# Designing a nanobody against a Thermoplasmata multidrug transporter

The target is a multidrug transporter from Thermoplasmata.

Target sequence: MKNRENMSAEDLRKESDWALFRERRQEWIGKYYTRLLTECAEDLYGPGTPSERFWNLEKHIREKKRILWRLDEFSRTTMHRVITDMLELNVITFADLEGFSDLFTECVKDALDMRKSIPD

Starting nanobody, numbered sequentially rather than by an antibody scheme: QVQLAESGGGLVQAGGSLRLSCAASGRTSNLRSMGWFRQAPGKERDFVAGINFTKGSTYYADSVKGRFTITRDNYKNTLYLQMDSLKPEDTAVYYCKGQDVDRALGTVDLVWGQGTLVTVSS

Here is the predicted structure of the unmutated complex.
């Protein structure tokens, strides 16, 4: 832990934002898993032969695994990207960022705007 | 709740055609897919054809590919099965199935119609 007497106002702001992320991330990730389980049940009980349903389910899980690995990252340096990813996926909204610093929220909003302006 | 009602079954000669209908009523906004199954006496209920409403994809059992066509009328919430080149082996009770998904509750419920008999004579 940094010495409080040497922490800048920016350092204190970053630590406050990090503390909120630590507190809330498990609930947010849980929402995403609940959504994914519902989508998997749609595949499992969806249209198609038993073989088609099995392989649709496997493909769905495989495609989402890459997203899940990114959302599970847990560090100060990846926090803003993880939250940006969760906003883009509609797992959370800006209302869920209540209590985060204005600078952090603006940074995330700018990152989202940048993604919309850059073709893949 | 969603309710499904089949119609259009009957007696037809081999080589003939029938069109089955399945009308969905009630709270249909949560339906994510619909399909047709059939059950011959003494056999298990087998998949015939289905539509995934989200992807728009259609699915057919190998035994009916090229002969049966599944379509949907979104405005009437009605699923159709056009059955051409019918064979005696197609004789069965045909059931409509719906997949009702409540994403807020995280539940998937299967809804079945009452069935309609199709008899194909040689």
């Amino acid at each position: 832990m940094k010495n409080r007497e040497n922490m800048s106002a920016e350092d204190l702001r970053k630590e406050s934002d990090w503390a909120l992320f630590r507190e809330r991330r498990q609930e947010w990730i849980g929402k995403y898993y609940t959504r994914l389980l519902t989508e998997c049940a749609e595949d499992l009980y969806g249209p198609g032969t038993p073989s088609e349903r099995f392989w649709n389910l496997e493909k769905h899980i495989r495609e989402k695994k890459r997203i899940l690995w990114r959302l599970d990252e847990f560090s100060r340096t990846t926090m803003h990207r993880v939250i940006t990813d969760m906003l883009e996926l509609n797992v959370i909204t800006f209302a869920d960022l209540e209590g985060f610093s204005d600078l952090f929220t603006e940074c995330v909003k700018d990152a989202l705007d940048m993604r919309k302006s850059i073709p893949d | 709740q969603v309710q499904l009602a089949e119609s259009g079954g009957g007696l037809v000669q081999a080589g003939g055609s029938l069109r089955l209908s399945c009308a969905a009523s009630g709270r249909t906004s949560n339906l994510r897919s619909m399909g047709w199954f059939r059950q011959a006496p003494g056999k298990e209920r087998d998949f015939v054809a289905g539509i995934n409403f989200t992807k728009g994809s259609t699915y057919y059992a190998d035994s009916v590919k090229g002969r049966f066509t599944i379509t949907r009328d979104n405005y009437k919430n009605t699923l159709y099965l056009q059955m051409d080149s019918l064979k005696p082996e197609d004789t069965a009770v045909y059931y409509c199935k719906g997949q009702d998904v409540d994403r807020a509750l995280g539940t998937v419920d299967l809804v079945w119609g009452q069935g309609t008999l199709v008899t194909v004579s040689s």

Every structure and effect described here comes from a computed prediction of the interface, and none is measured.

## 1. Val108Lys

What is the predicted effect on binding of Val108Lys, in the nanobody's CDR3 loop?

Negative. A small, branched hydrophobic side chain gives way to a long, positively charged one. Neither the starting design nor the variant can be placed reliably on the target, so no contact explains the loss. Val108 stays.

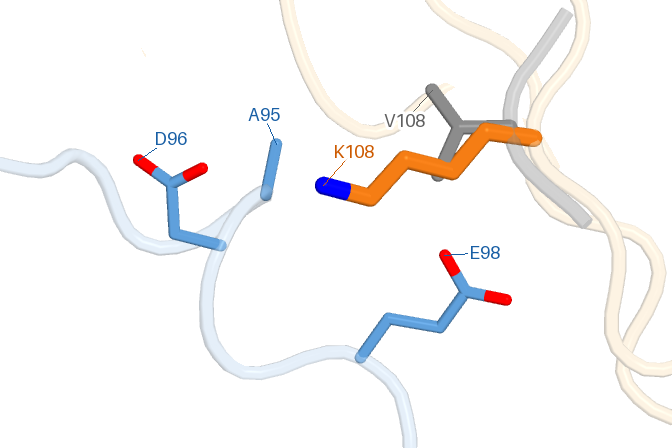
Val108Lys near target Ala95, Asp96 and Glu98, with the old binder laid onto the new pose, the old side chain gray, the new one orange and target residues blue. Each close-up shows one of several predicted models, with close polar atoms joined by dashes; the discussion ignores those that don't recur across predictions.

## 2. Ser33Met

What net change in binding is expected when the starting design takes Ser33Met in CDR1?

A net loss. Methionine offers more hydrophobic surface than serine, but needs more room and has no hydroxyl. The binder's position is uncertain with either residue, which leaves the cause open, and the replacement is dropped.

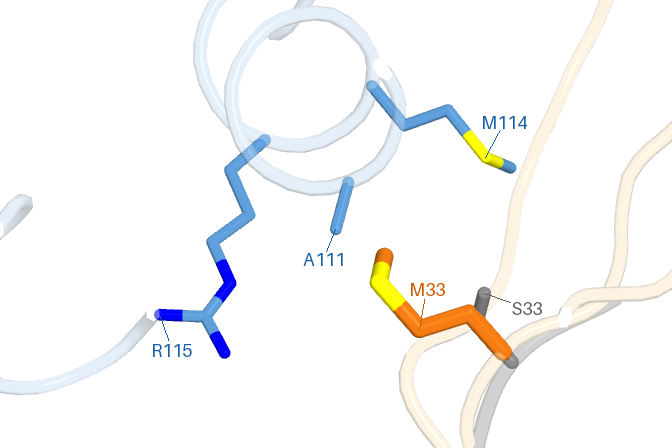
Ser33Met near target Ala111, Met114 and Arg115, with the old binder laid onto the new pose.

## 3. Arg103Lys

Does predicted binding go down after Arg103Lys in CDR3?

Yes, it goes down. Lysine keeps the positive charge but lacks arginine's flat guanidinium group, which can donate several hydrogen bonds. This suggests that charge alone is not enough here, although there is no trustworthy pose to check the idea against. Arg103 is retained.

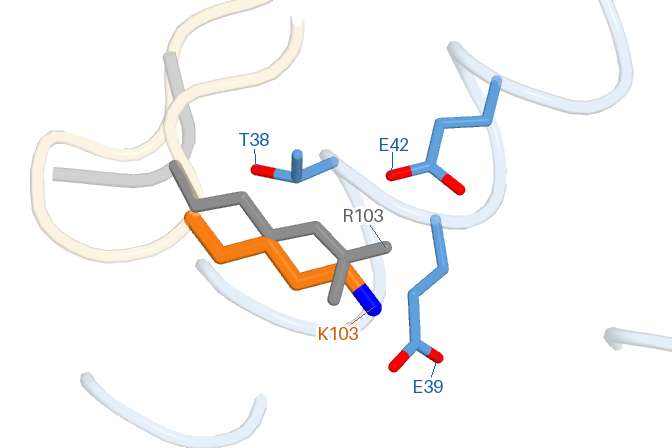
Arg103Lys beside target Thr38, Glu39 and Glu42.

## 4. Tyr59Lys

Could Tyr59Lys, in CDR2, cost the binder some of its grip on the target?

Yes, the modelled grip loosens. An aromatic ring with a hydroxyl becomes a flexible, charged chain. Neither version settles into a definite position, so the loss cannot be traced to a contact. The starting sequence remains the best design so far.

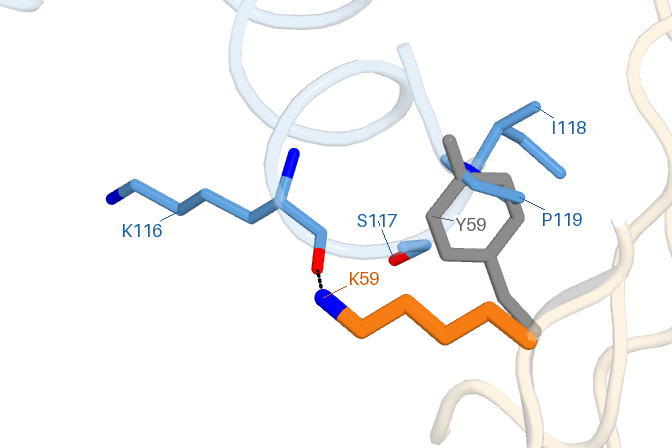
Tyr59Lys near target Lys116, Ser117, Ile118 and Pro119, with the old binder laid onto the new pose.

## 5. Gln99Leu

What verdict describes the computed effect of Gln99Leu, in CDR3, on binding?

Positive. With glutamine the binder has no dependable placement, whereas with leucine it docks, and Leu99 rests against Glu42 and Tyr45 in a target helix. The tyrosine ring and the carbon stem of the glutamate probably suit a hydrophobic side chain better than a polar amide. This variant becomes the best design so far.

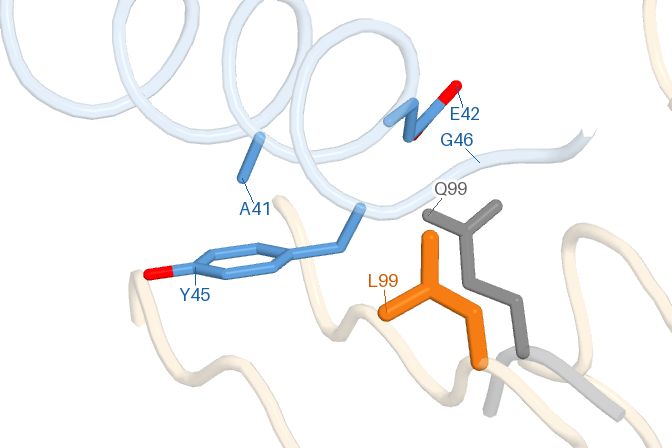
Gln99Leu beside target Ala41, Glu42, Tyr45 and Gly46.

## 6. Asp102Asn

What is the net effect on predicted binding when the best design so far takes Asp102Asn in CDR3?

Essentially none. The replacement removes a negative charge while keeping nearly the same shape. Both side chains only graze target Thr38, so the charge seems to matter little at this margin of the interface. Asp102 stays.

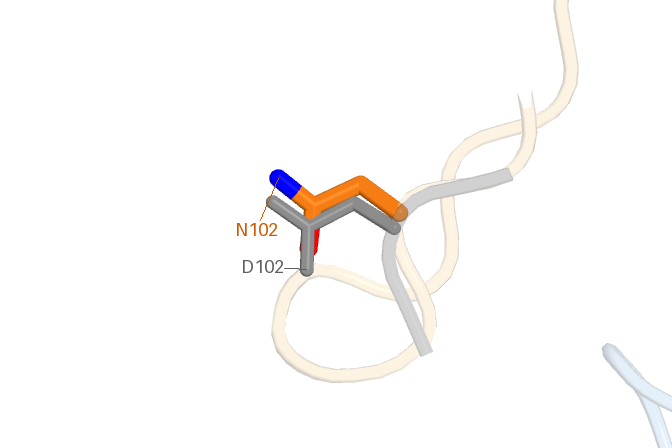
Asp102Asn, with no target residue close enough to be drawn.

## 7. Asp100Leu

Is binding expected to fall after Asp100Leu, also in CDR3?

No, it stays about level. Neither aspartate nor leucine keeps a lasting contact with the target, so the added hydrophobic surface has no apparent partner there.

Elsewhere, binder Arg32 loses its salt bridge to target Glu42, and binder Val108 and Leu110 no longer lie against target Tyr45. These losses bring no clear penalty, which cautions against treating every modelled contact as essential. The replacement is not kept.

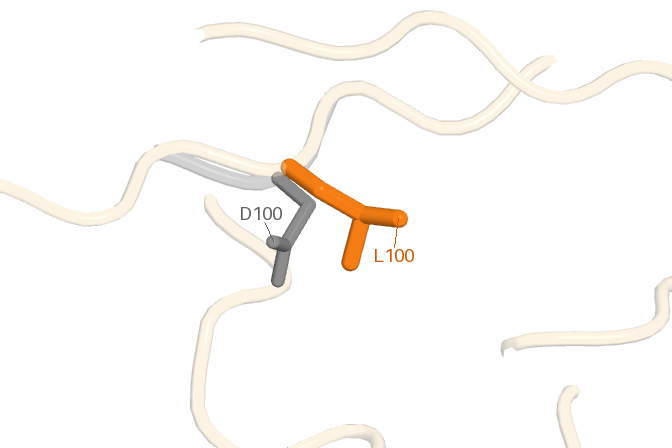
Asp100Leu, with no target residue near enough to appear.

## 8. Val101Ala

Could Val101Ala, in CDR3, weaken the binder's hold on the target?

No, the predicted hold tightens greatly. Valine contacts target Thr38 and Glu42, while the smaller alanine reaches only Glu42. Binder Asn52 also loses its contact with target Pro47, and binder Val108 its contacts with target Ala41 and Tyr45.

Lost contacts do not by themselves explain such a gain. One possibility is that branched valine crowds the target helix, and a lone methyl group lets the loop sit more comfortably. The best design so far now carries Gln99Leu+Val101Ala.

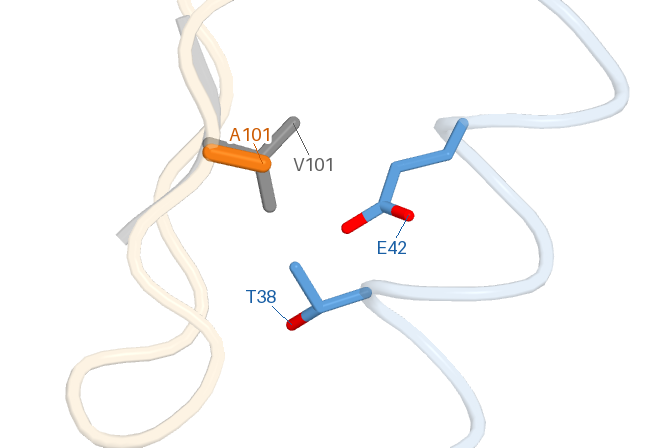
Val101Ala beside target Thr38 and Glu42.

## 9. Leu99Gln

In brief, what is the predicted effect on binding of Leu99Gln, which restores the original CDR3 residue while keeping Ala101?

Strongly negative. Leucine's packing against target Glu42 and Tyr45 is gone, and the binder again has no reliable position. Ala101 therefore cannot sustain the modelled complex with glutamine at 99, which supports the idea that leucine acts as a hydrophobic anchor. Leu99 stays.

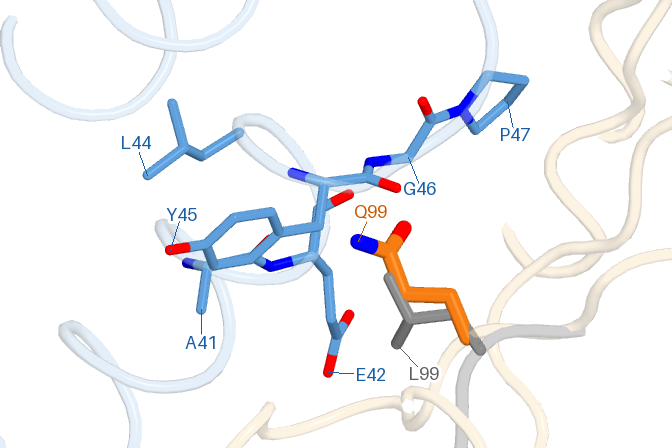
Leu99Gln near target Glu42, Leu44, Tyr45 and Pro47, with the variant laid onto the earlier design's pose.

## 10. Arg103Tyr

On balance, what happens to computed binding when the best design so far takes Arg103Tyr in CDR3?

There is a net loss. Arginine lies along target Arg35, Thr38 and Glu39 and forms a salt bridge with Glu42. Tyrosine packs against all of these, but offers Glu42 a neutral hydrogen bond in place of the bridge. Binder Thr54 gains a hydrogen bond to the same glutamate, while binder Ala101 loses contact with it.

The new interactions apparently fail to repay what is lost. Since lysine also does worse in the starting design, the position probably favors arginine's combination of charge, reach and shape. Arg103 is kept.

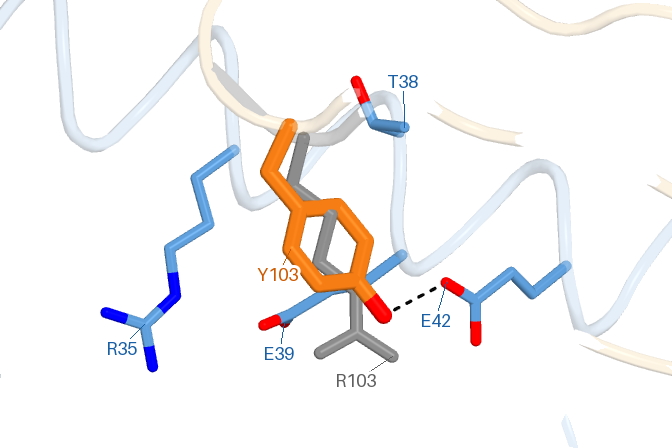
Arg103Tyr beside target Arg35, Thr38, Glu39 and Glu42.

## 11. Tyr59Asn

Does modelled binding drop after Tyr59Asn in CDR2?

Yes, it drops. Tyrosine covers Pro47 and Gly48 in a target loop and Glu52 in the following helix, and hydrogen bonds to target Asn56. The shorter asparagine keeps the loop contacts, but trades packing against Glu52 for a hydrogen bond to it and loses the bond to Asn56.

Binder Arg103 gains a salt bridge with target Glu39, which does not rescue the variant. The ring's breadth and reach likely matter, and Tyr59 stays.

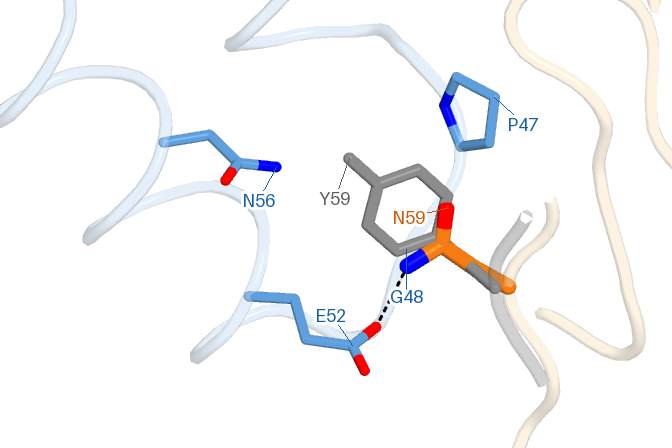
Tyr59Asn beside target Pro47, Gly48, Glu52 and Asn56.

## 12. Leu99Ile

Might Leu99Ile, in CDR3, loosen the binder's grip?

No, the predicted grip stays much as before. Isoleucine meets target Glu42 and Tyr45 just as leucine does, and binder Val108 regains contact with target Ala41. The site seems to accept either branching pattern in a hydrophobic side chain of this size. With no clear gain, the best design so far keeps Leu99.

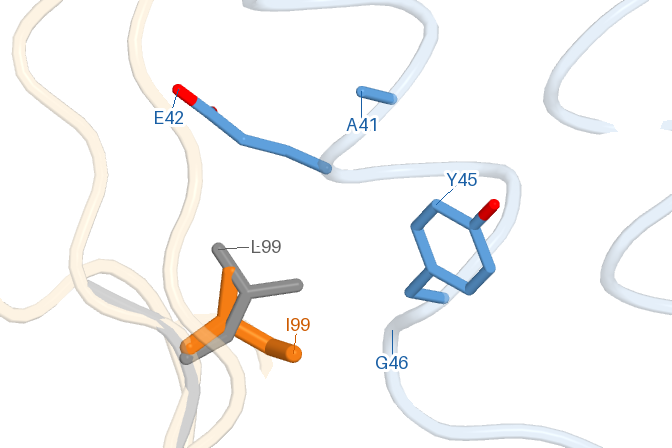
Leu99Ile beside target Ala41, Glu42, Tyr45 and Gly46.

## 13. Leu99Pro

Put briefly, what effect is Leu99Pro, in CDR3, expected to have on binding?

A strongly negative one. Leucine sits against target Glu42 and Tyr45, but with proline no convincing placement of the binder emerges. Proline is nonpolar, yet its ring reaches less far, restricts the backbone and removes an amide hydrogen. Lost packing, a distorted loop or both could be responsible, and the variant is set aside.

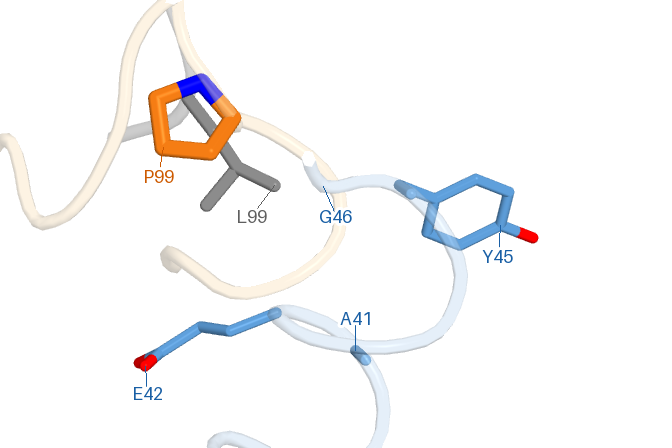
Leu99Pro near target Ala41, Glu42, Tyr45 and Gly46, with the variant laid onto the earlier design's pose.

## 14. Tyr59Asp

What is the net result for predicted binding when Tyr59Asp enters CDR2 of the best design so far?

A large net loss. Tyrosine's contacts with target Pro47, Gly48, Glu52 and Asn56 disappear, and aspartate puts a negative charge close to that of Glu52. Similarly sized but neutral asparagine does less harm, so repulsion probably adds to the cost of losing the ring. Positive lysine is no improvement in the starting design either, which suggests that the ring matters apart from charge. Tyr59 is retained.

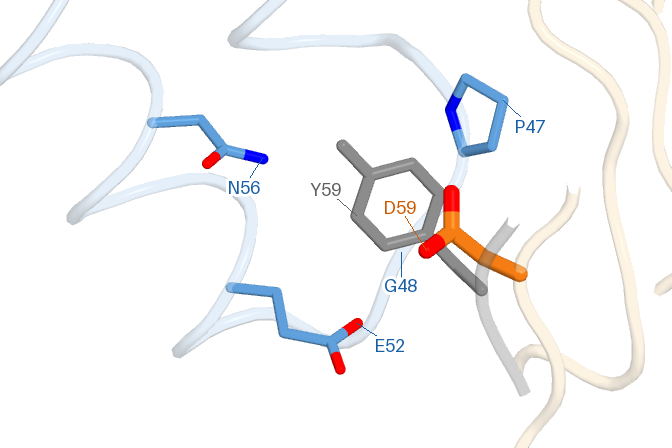
Tyr59Asp beside target Pro47, Gly48, Glu52 and Asn56.

## 15. Ile51Met

After Ile51Met in CDR2, does computed binding decline?

No, it holds roughly steady. Branched isoleucine and flexible methionine are both hydrophobic, and each only brushes target Pro47. The exchange appears to alter little that the target encounters, and Ile51 stays.

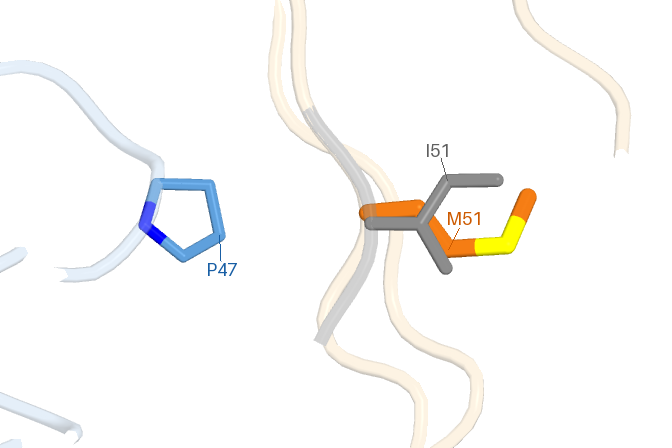
Ile51Met near target Pro47.

## 16. Arg103Ala

Could Arg103Ala, in CDR3, cost the binder part of its hold?

Yes, the predicted hold weakens. Alanine still touches target Arg35 and Thr38, but loses arginine's contact with Glu39 and its salt bridge to Glu42. Binder Asn52 picks up target Pro47 and binder Val108 picks up target Ala41, without making up the difference. Together with lysine and tyrosine, this suggests that a long side chain ending in guanidinium suits this acidic stretch of helix. Arg103 remains.

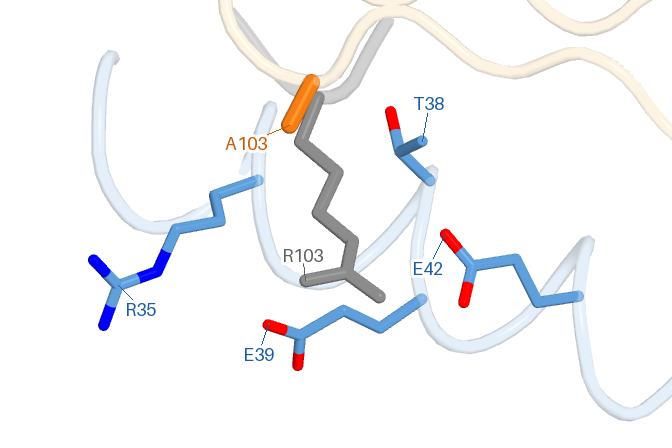
Arg103Ala beside target Arg35, Thr38, Glu39 and Glu42.

## What the target wants from a binder

The best design overall is Gln99Leu+Val101Ala. It is predicted to bind far better than the start, with moderate confidence in the modelled interface.

Final sequence: QVQLAESGGGLVQAGGSLRLSCAASGRTSNLRSMGWFRQAPGKERDFVAGINFTKGSTYYADSVKGRFTITRDNYKNTLYLQMDSLKPEDTAVYYCKGLDADRALGTVDLVWGQGTLVTVSS

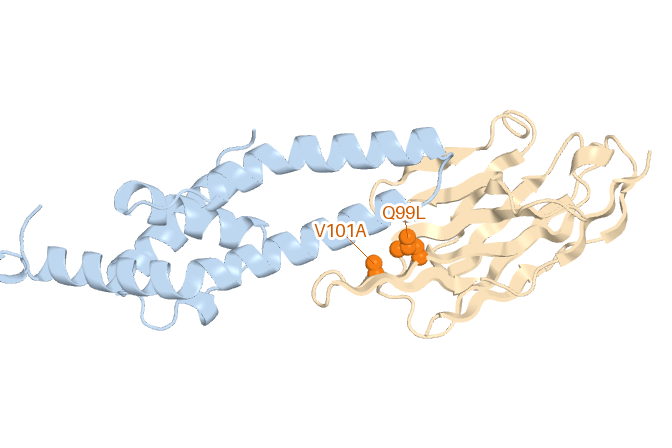
The whole final complex, with the target pale blue, the binder pale orange and the side chains of Gln99Leu+Val101Ala as orange spheres.

The predictions favor a CDR3 that fits the target's helical surface from Arg35 to Tyr45. Binder position 99 does best with leucine or isoleucine against target Glu42 and Tyr45. Position 101 prefers small alanine to valine, and position 103 prefers arginine, which lies along the helix and pairs with target Glu42. In CDR2, position 59 favors tyrosine, spanning the target from the Pro47 and Gly48 loop to Glu52 and Asn56.

Other contacts surround these, though their individual worth is not established. Binder Arg32 and Lys55 form salt bridges with target Glu42 and Asp43, respectively. Binder Ser33 and framework Phe47 meet target Pro47. Binder Leu110 rests on target Tyr45, whose backbone takes a hydrogen bond from binder Lys97.

The predictions argue most strongly against glutamine or proline at binder position 99, a return to valine at 101, and aspartate at 59, next to target Glu52. They also disfavor every other replacement tried for the binder's Tyr59 and Arg103. The replacements at positions 51, 100 and 102, which have little or no contact with the target, offer no predicted advantage.